Tuning a nanobody against a Halobacillus G39P domain protein

The target is the replicative helicase inhibitor G39P N-terminal domain-containing protein from Halobacillus.

Target sequence: MKYDEAVEVLETMEELFNGKFKITKRKLDVFVPELERMAFIPVMEKLFDYAVVHPFPPTLSDIAVYEPKPNDHLEKMRQWDEEAAKVPEETKRLFEEKFNELLRKVSK

Starting nanobody, numbered sequentially along the chain: QVQLVESGGALVQPGGSLRLSCAASGFTFPILVMRWYRQAPGKEREWVAGMIVKLDYISYEDSVKGRFTISRDDARNTVYLQMNSLKPEDTAVYYCNVQSDSNYWGQGTQVTVSS

Predicted starting complex, target first:
Amino acid sequence: MKYDEAVEVLETMEELFNGKFKITKRKLDVFVPELERMAFIPVMEKLFDYAVVHPFPPTLSDIAVYEPKPNDHLEKMRQWDEEAAKVPEETKRLFEEKFNELLRKVSK
Amino acid sequence: QVQLVESGGALVQPGGSLRLSCAASGFTFPILVMRWYRQAPGKEREWVAGMIVKLDYISYEDSVKGRFTISRDDARNTVYLQMNSLKPEDTAVYYCNVQSDSNYWGQGTQVTVSS
């Protein structure tokens, strides 16, 4: 998920568990990188499913849904200049990989 | 002072219906989540149904889906559990839980399903 989506997950947790979960700079530094490896919509669904059951804040592992691991074809697709056959989910991941690569080059 | 008062528990035959009520009063902080739990003799308390109030997000434990309905009446500040097609395994003390500035529990209401 994107940075803004990761922040939204944390803000939703703070709202739902007021007084028991508070956003701090340390939590942002620790939680946001892990959340960015996760799928936003599935994580939000698990957060709501958790919150309707449990009166205490979840850990990240309680709500974690990681992006699907690319199959071995994604490694080959990187070698093939990303002209591999289109699958809607794979197209999104390829775009995100290209975007992240571009950001690294610009930040130098 | 915060108070939760459950009512509506009764003895009922299998296949019958009951509506439980949980009247909430004294809350100065918004109610965030409303839940029903139950505990049968000799068993651990188990979650039955819950609602995230702002989102109208409702979920049920698998064994009660399609038979139980959680709802609320903001004007009366009350949460309900409509229980239909009751089975002997639904026999328990039912507890209301309200999450606000803290977590509050009612004293429970006894539901008994027996022929």

All structures and binding outcomes here are computed predictions, not measurements.

1. Q: Can M51W, I52M and L55I, made together in the binder's CDR2, be regarded as beneficial? A: No, they are predicted to be detrimental, so the starting design remains the template, the best design so far. Position 51 only grazes target V52 in either form. M52 adds target A51 to isoleucine's contacts with L16, F48 and V52, and I55 keeps target F48 while adding L102. Binder R35 stops packing against target V52, but the contacts do not clearly explain the decline.

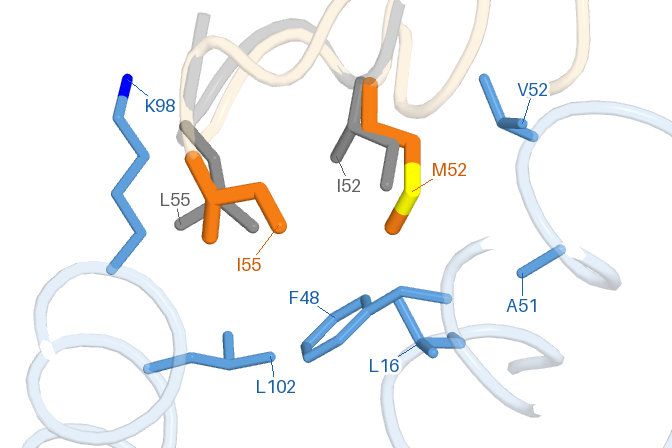
I52M and L55I near target L16, F48, A51, V52 and L102, with old side chains gray, new ones orange and target residues blue. Here and below, any dashes link polar atoms that lie close in one sampled model; the discussion ignores those that don't recur across predictions.

2. Q: What is the expected outcome of I52F alone, relative to the template? A: Binding is likely much impaired. Binder I52 nestles against target L16, F48 and V52, whereas the mutant cannot be placed reliably. Phenylalanine is also hydrophobic, so its rigid ring is probably the wrong size or shape here.

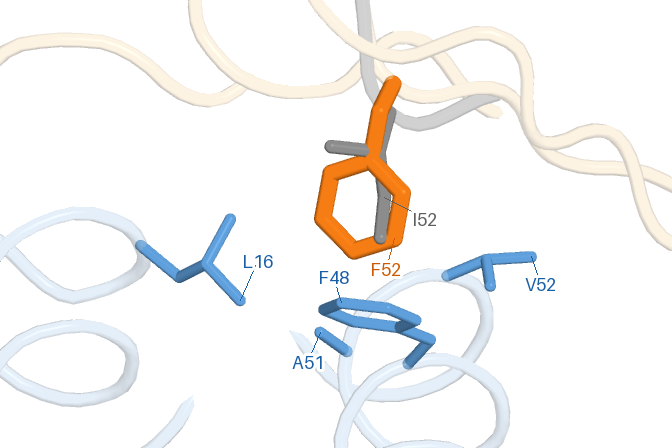
I52F overlaid on the template's pose, beside target L16, F48, A51 and V52.

3. Q: Could you check whether I52W, K54H and S59V give the target a stronger partner? A: No, a far weaker one is predicted, with no dependable pose. In the template's CDR2, K54 has no stable contact and S59 just brushes target V52. A larger ring at binder position 52 is the natural suspect after I52F, although this mutant cannot isolate it.

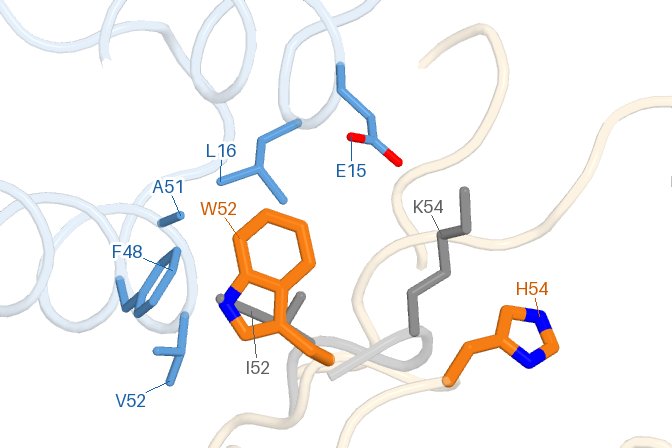
I52W and K54H overlaid on the template's pose, near target E15, L16, F48 and V52.

4. Q: Is binding enhanced by Y57W in CDR2? A: Yes, predicted binding is enhanced, and this mutant becomes the template. Like tyrosine, W57 lies against target F48 and D49 and hydrogen bonds to D49, but it trades V52 for E45. The broader ring may cover this helix better while still donating a hydrogen bond. The gain comes even though binder N103 loses its backbone bond to target P55 and binder K54 approaches the like-charged target K105.

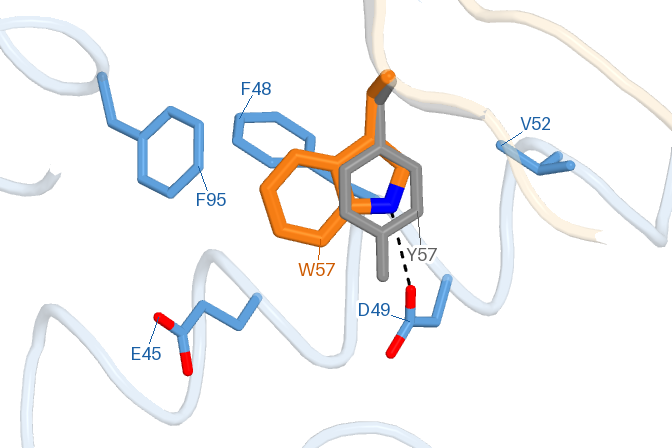
Y57W with target E45, F48, D49 and V52.

5. Q: Does L55W hurt binding? A: No, it is predicted to help, and it joins the template. Binder L55 contacts target F48 and K98, with a backbone hydrogen bond to the latter; W55 keeps F48 and reaches T12 and L16 instead. Binder V33 now touches target V52, and binder K54 leaves target K105 for a salt bridge with E15. The benefit may come from this rearrangement as much as from the ring itself.

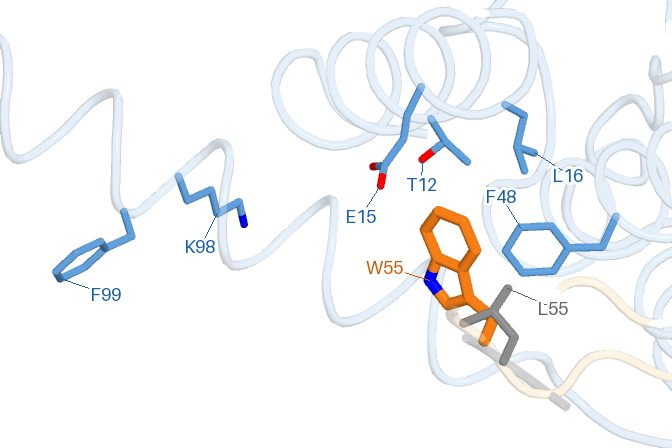
L55W among target T12, E15, L16, F48 and K98.

6. Q: Is N103I in CDR3 worth pursuing? A: Not for binding, which is predicted to be unchanged, so N103 stays. Both side chains rest against target P55. With asparagine's hydrogen bond already gone, this contact seems indifferent to polarity.

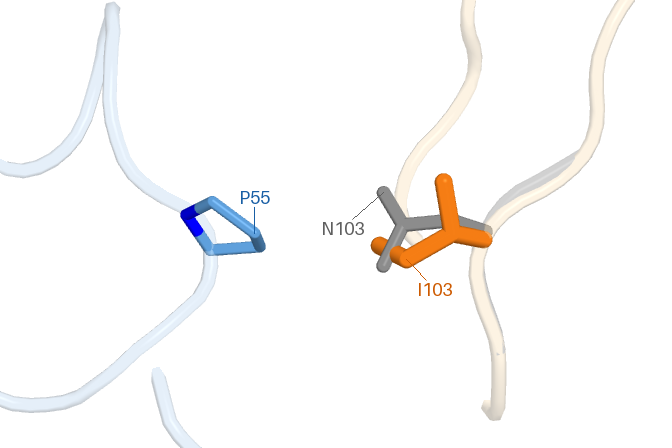
N103I beside target P55.

7. Q: Can F29L, K54T and W55Q be regarded as beneficial? A: No, they are predicted to be detrimental and are dropped. In CDR1, L29 loses phenylalanine's contact with target N18. T54, short and uncharged, cannot keep the salt bridge to target E15, and Q55 retains target F48 but gives up T12 and L16. Any of these losses could contribute.

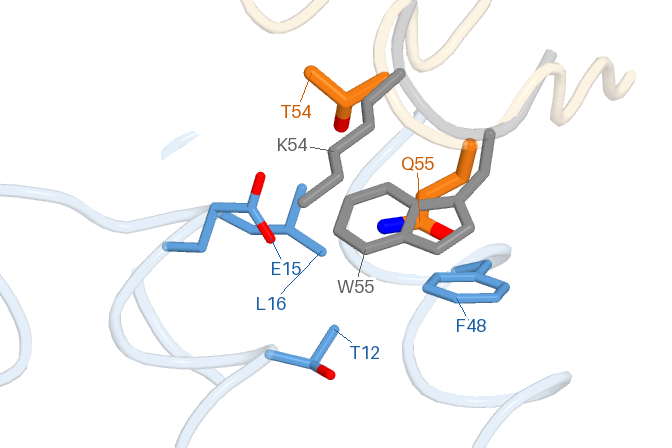
W55Q and K54T near target T12, E15, L16 and F48.

8. Q: How are G50V, W55K and W57I expected to compare with the template? A: Binding is likely much impaired, and no convincing complex emerges. The mutant removes both tryptophans that contact target F48, along with the hydrogen bond to D49. It also adds bulk at binder G50, which lightly touches target V52. The blame cannot be divided.

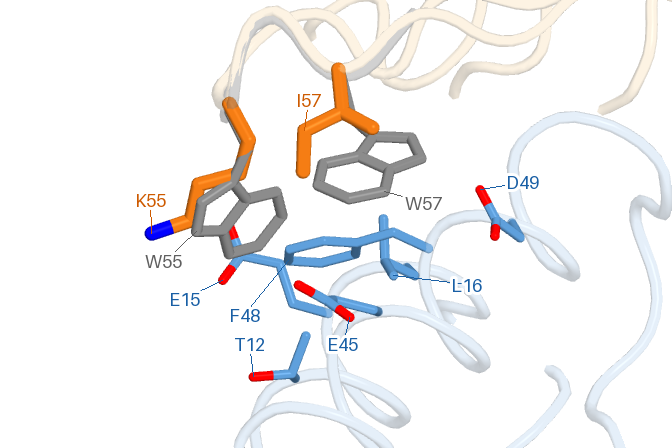
W55K and W57I overlaid on the template's pose, near target T12, L16, E45, F48 and D49.

9. Q: Would G50I alone give the target a stronger partner? A: No, the model predicts a far weaker one and cannot settle on a pose. Glycine's faint contact with target V52 may look like room to fill, but a branched side chain probably crowds the target or disturbs the start of CDR2.

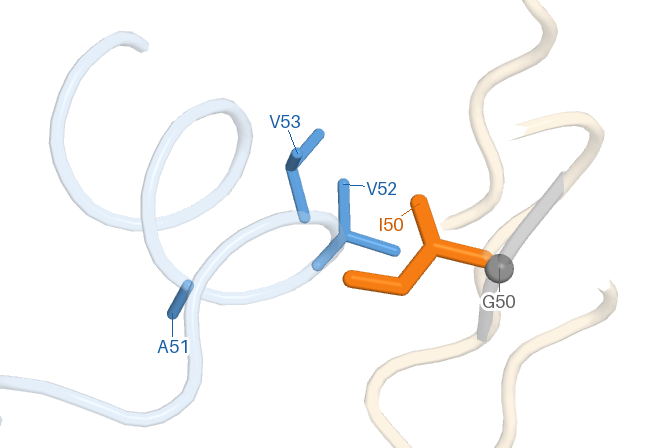
G50I overlaid on the template's pose, beside target A51, V52 and V53.

10. Q: Is binding enhanced by W57R? A: No, predicted binding is diminished, and W57 stays. Arginine forms salt bridges with target E45 and D49 and still touches F48. However, tryptophan's packing against the two acids disappears, as do contacts from binder V33 and R35 to target V52 and from binder Q99 to target P55. A broad aromatic face seems more valuable here than complementary charge.

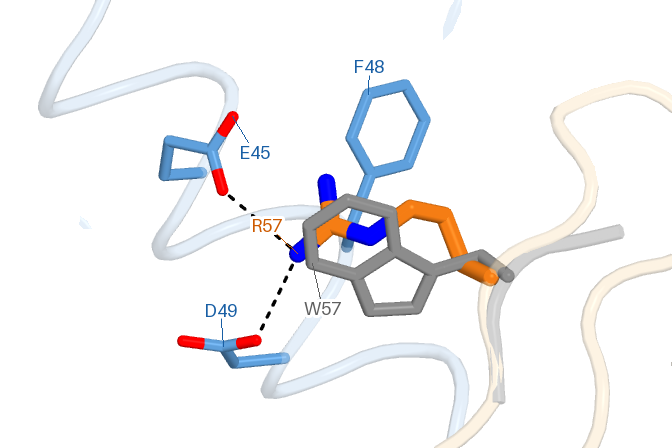
W57R with target E45, F48 and D49.

11. Q: Do I52W, K54R and W57K hurt binding? A: Yes, they are predicted to hurt it severely, leaving no trustworthy pose. K54R preserves the charge facing target E15. The other substitutions echo earlier setbacks, putting a ring where binder I52 meets target F48 and V52, and a flexible cation in place of W57. Either or both could be responsible.

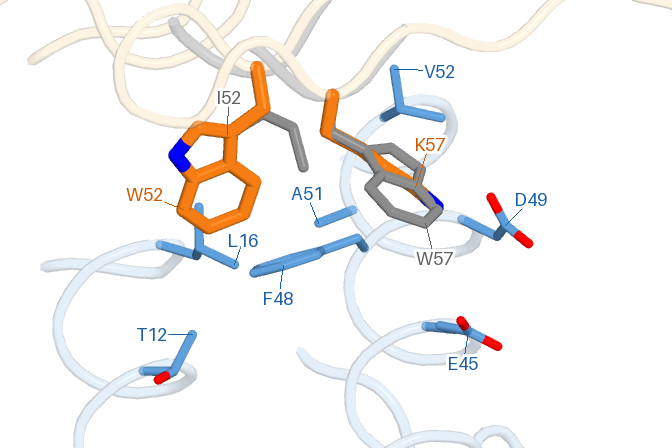
I52W and W57K overlaid on the template's pose, near target L16, E45, F48, D49 and V52.

12. Q: Is R35W in CDR1 worth pursuing? A: No, it is predicted to bind worse, so R35 is kept. Arginine hydrogen bonds to the backbone of target A51, V52 and V53. Tryptophan packs against V52 and P55 but keeps only the bond to V52, and binder Q99 loses its hold on target L16 and P55. Arginine's multiple donors probably suit this exposed backbone better than the lone donor of an indole ring.

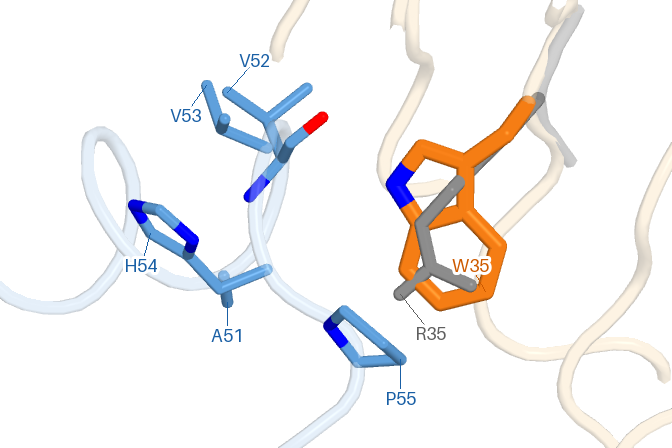
R35W along target A51, V52, V53, H54 and P55.

13. Q: Can L32R, S59R and S102G be regarded as beneficial? A: Yes, they are predicted to be beneficial, and all three enter the template. In CDR1, a leucine that skims target E15 becomes an arginine forming a salt bridge with it. In CDR2, R59 pairs with target D49 and leans on V52, both of which serine scarcely reaches. In CDR3, G102 newly grazes target N18. The pose shifts, and binder Q99 bonds to the N18 backbone. Charge pairing is a plausible cause, though this mutant alone credits no single substitution.

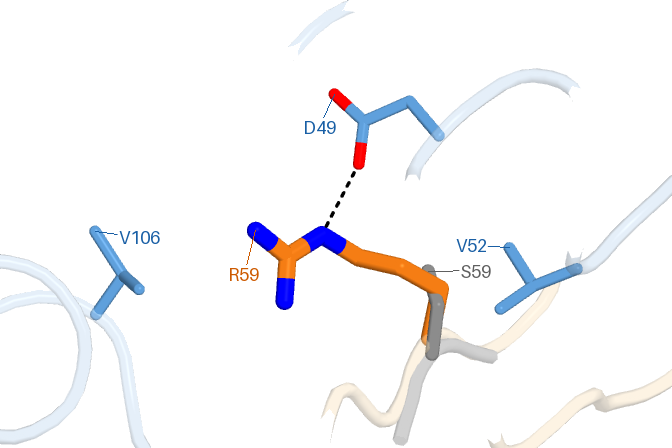
S59R with target D49, V52 and V106.

14. Q: What is the expected outcome of reverting W55L? A: Binding is likely comparable, and the template keeps W55. Leucine loses target T12 but holds F48. In this shifted pose tryptophan already lacks its L16 contact, and binder R32 also engages target E15, which may explain why the earlier advantage fades. A substitution's value can depend on its neighbors.

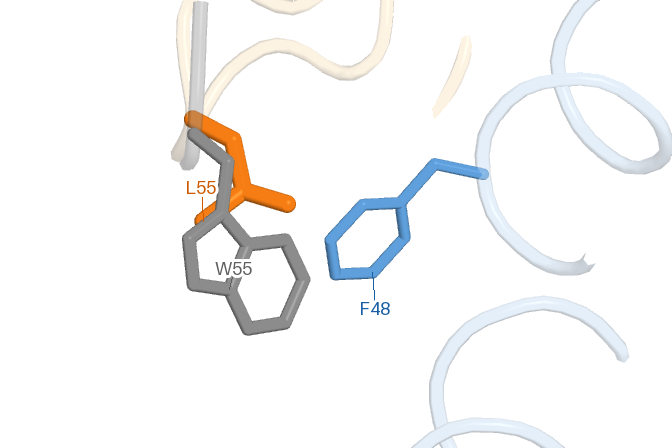
W55L beside target F48.

15. Q: Does the reversion R32L give the target a stronger partner? A: No, a weaker one is predicted, so R32 stays. Leucine loses the salt bridge and only brushes target E15 and L16, while binder Q99 loses its bond to target N18. Regained contacts from binder F29 and R35 do not compensate. This isolates R32 as a contributor, probably through its charge and reach.

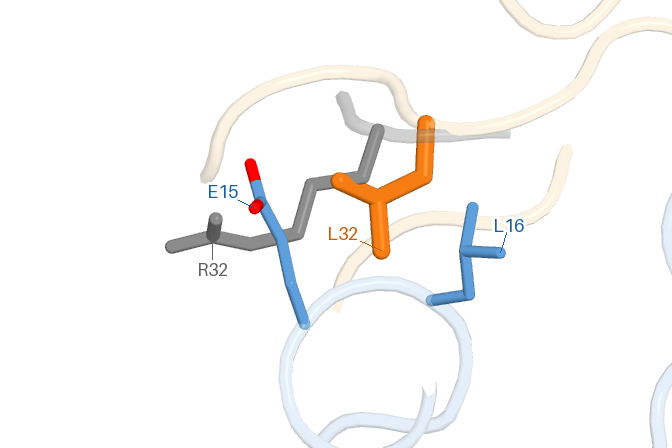
R32L near target E15 and L16.

16. Q: Is binding enhanced by R35Y, K54Y and R59N? A: No, predicted binding is greatly diminished, and the mutant has no reliable placement. It removes the side chain that bonds to the backbone of target A51 and H54, plus the charges paired with target E15 and D49. Their separate costs are unknown.

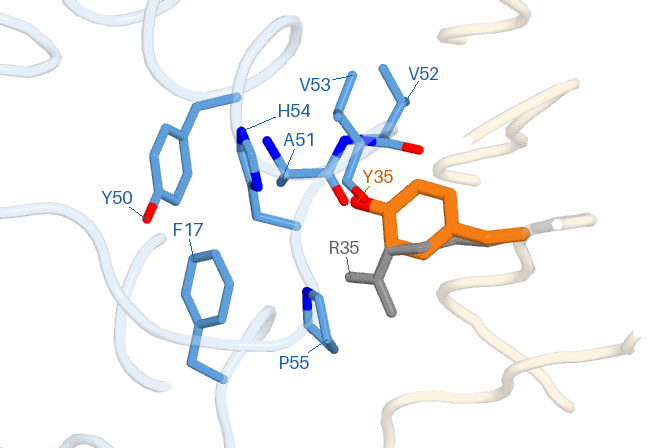
R35Y overlaid on the template's pose, along target A51, V52, H54 and P55.

17. Q: Does M51A hurt binding? A: No, predicted binding is essentially unchanged, and the template stands. Both residues make only glancing contact with target V52, suggesting that this side chain contributes little. Binder R32 loses some packing against target E15 but keeps its salt bridge.

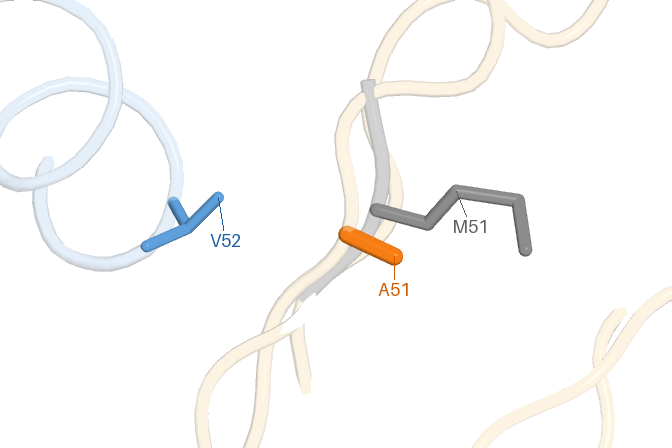
M51A near target V52.

18. Q: Is D101N in CDR3 worth pursuing? A: Not for binding; the prediction is about the same, so D101 remains. Aspartate's backbone hydrogen bond with target N18 gives way to a light touch. Neither that bond nor the negative charge appears essential.

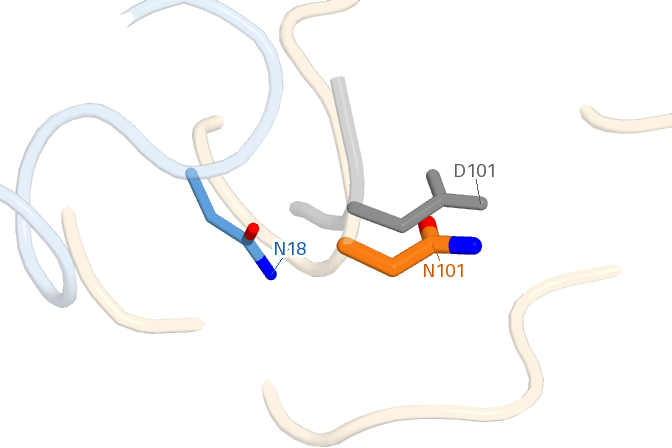
D101N beside target N18.

19. Q: Can R35F, G50P and I58H be regarded as beneficial? A: No, they are predicted to be highly detrimental, yielding no credible pose, and are discarded. Phenylalanine cannot donate arginine's hydrogen bonds to target A51 and H54, and proline constrains the binder backbone next to target V52. Binder I58 has no consistent target contact. The first two are likelier culprits, but neither is isolated.

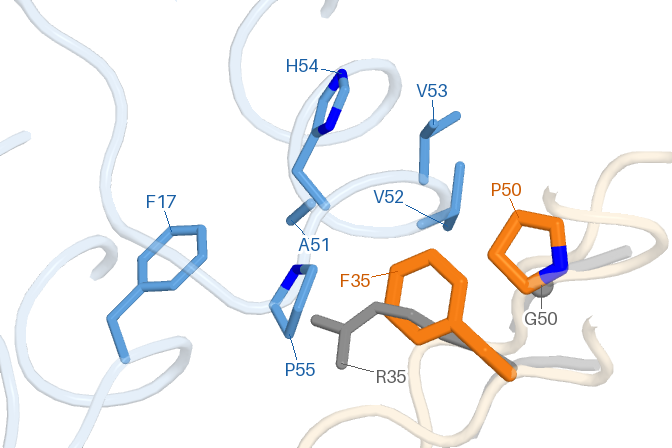
R35F and G50P overlaid on the template's pose, near target A51, V52, H54 and P55.

The best design overall is mutant 13, which carries L32R, L55W, Y57W, S59R and S102G. It is predicted to bind far better than the start, with a confidently modelled interface.

Final sequence: QVQLVESGGALVQPGGSLRLSCAASGFTFPIRVMRWYRQAPGKEREWVAGMIVKWDWIRYEDSVKGRFTISRDDARNTVYLQMNSLKPEDTAVYYCNVQSDGNYWGQGTQVTVSS

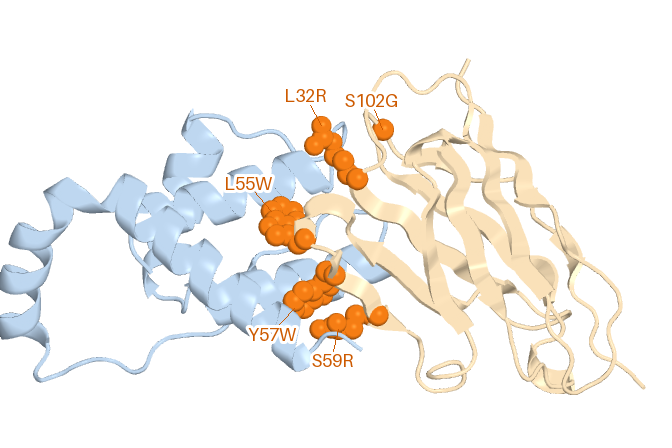
The final complex, with the target pale blue, the binder pale orange and side chains that differ from the start as orange spheres.

What does this target want from a binder? The predictions favor a well-fitted hydrophobic center. Binder I52 meets target L16, F48 and V52, and binder W57 spreads over target E45, F48, D49, L102, L103 and V106 while hydrogen bonding to D49. Binder position 55 also covers F48, with tryptophan and leucine serving about equally in the final setting.

Around that center, the predictions favor positive side chains, with binder R32 and K54 facing target E15 and binder R59 facing target D49. Of these, only R32 is tested alone. The target backbone from A51 to H54 takes hydrogen bonds from binder R35 and from the framework residues Y37 and W47, which are never varied. Binder Q99 adds contacts with target L16 and N18, while binder positions 51, 101 and 103 tolerate the single substitutions tried.

The predictions argue against enlarging binder G50, putting aromatic rings at binder positions 35 or 52, and trading W57 for a positive side chain, even when that creates salt bridges.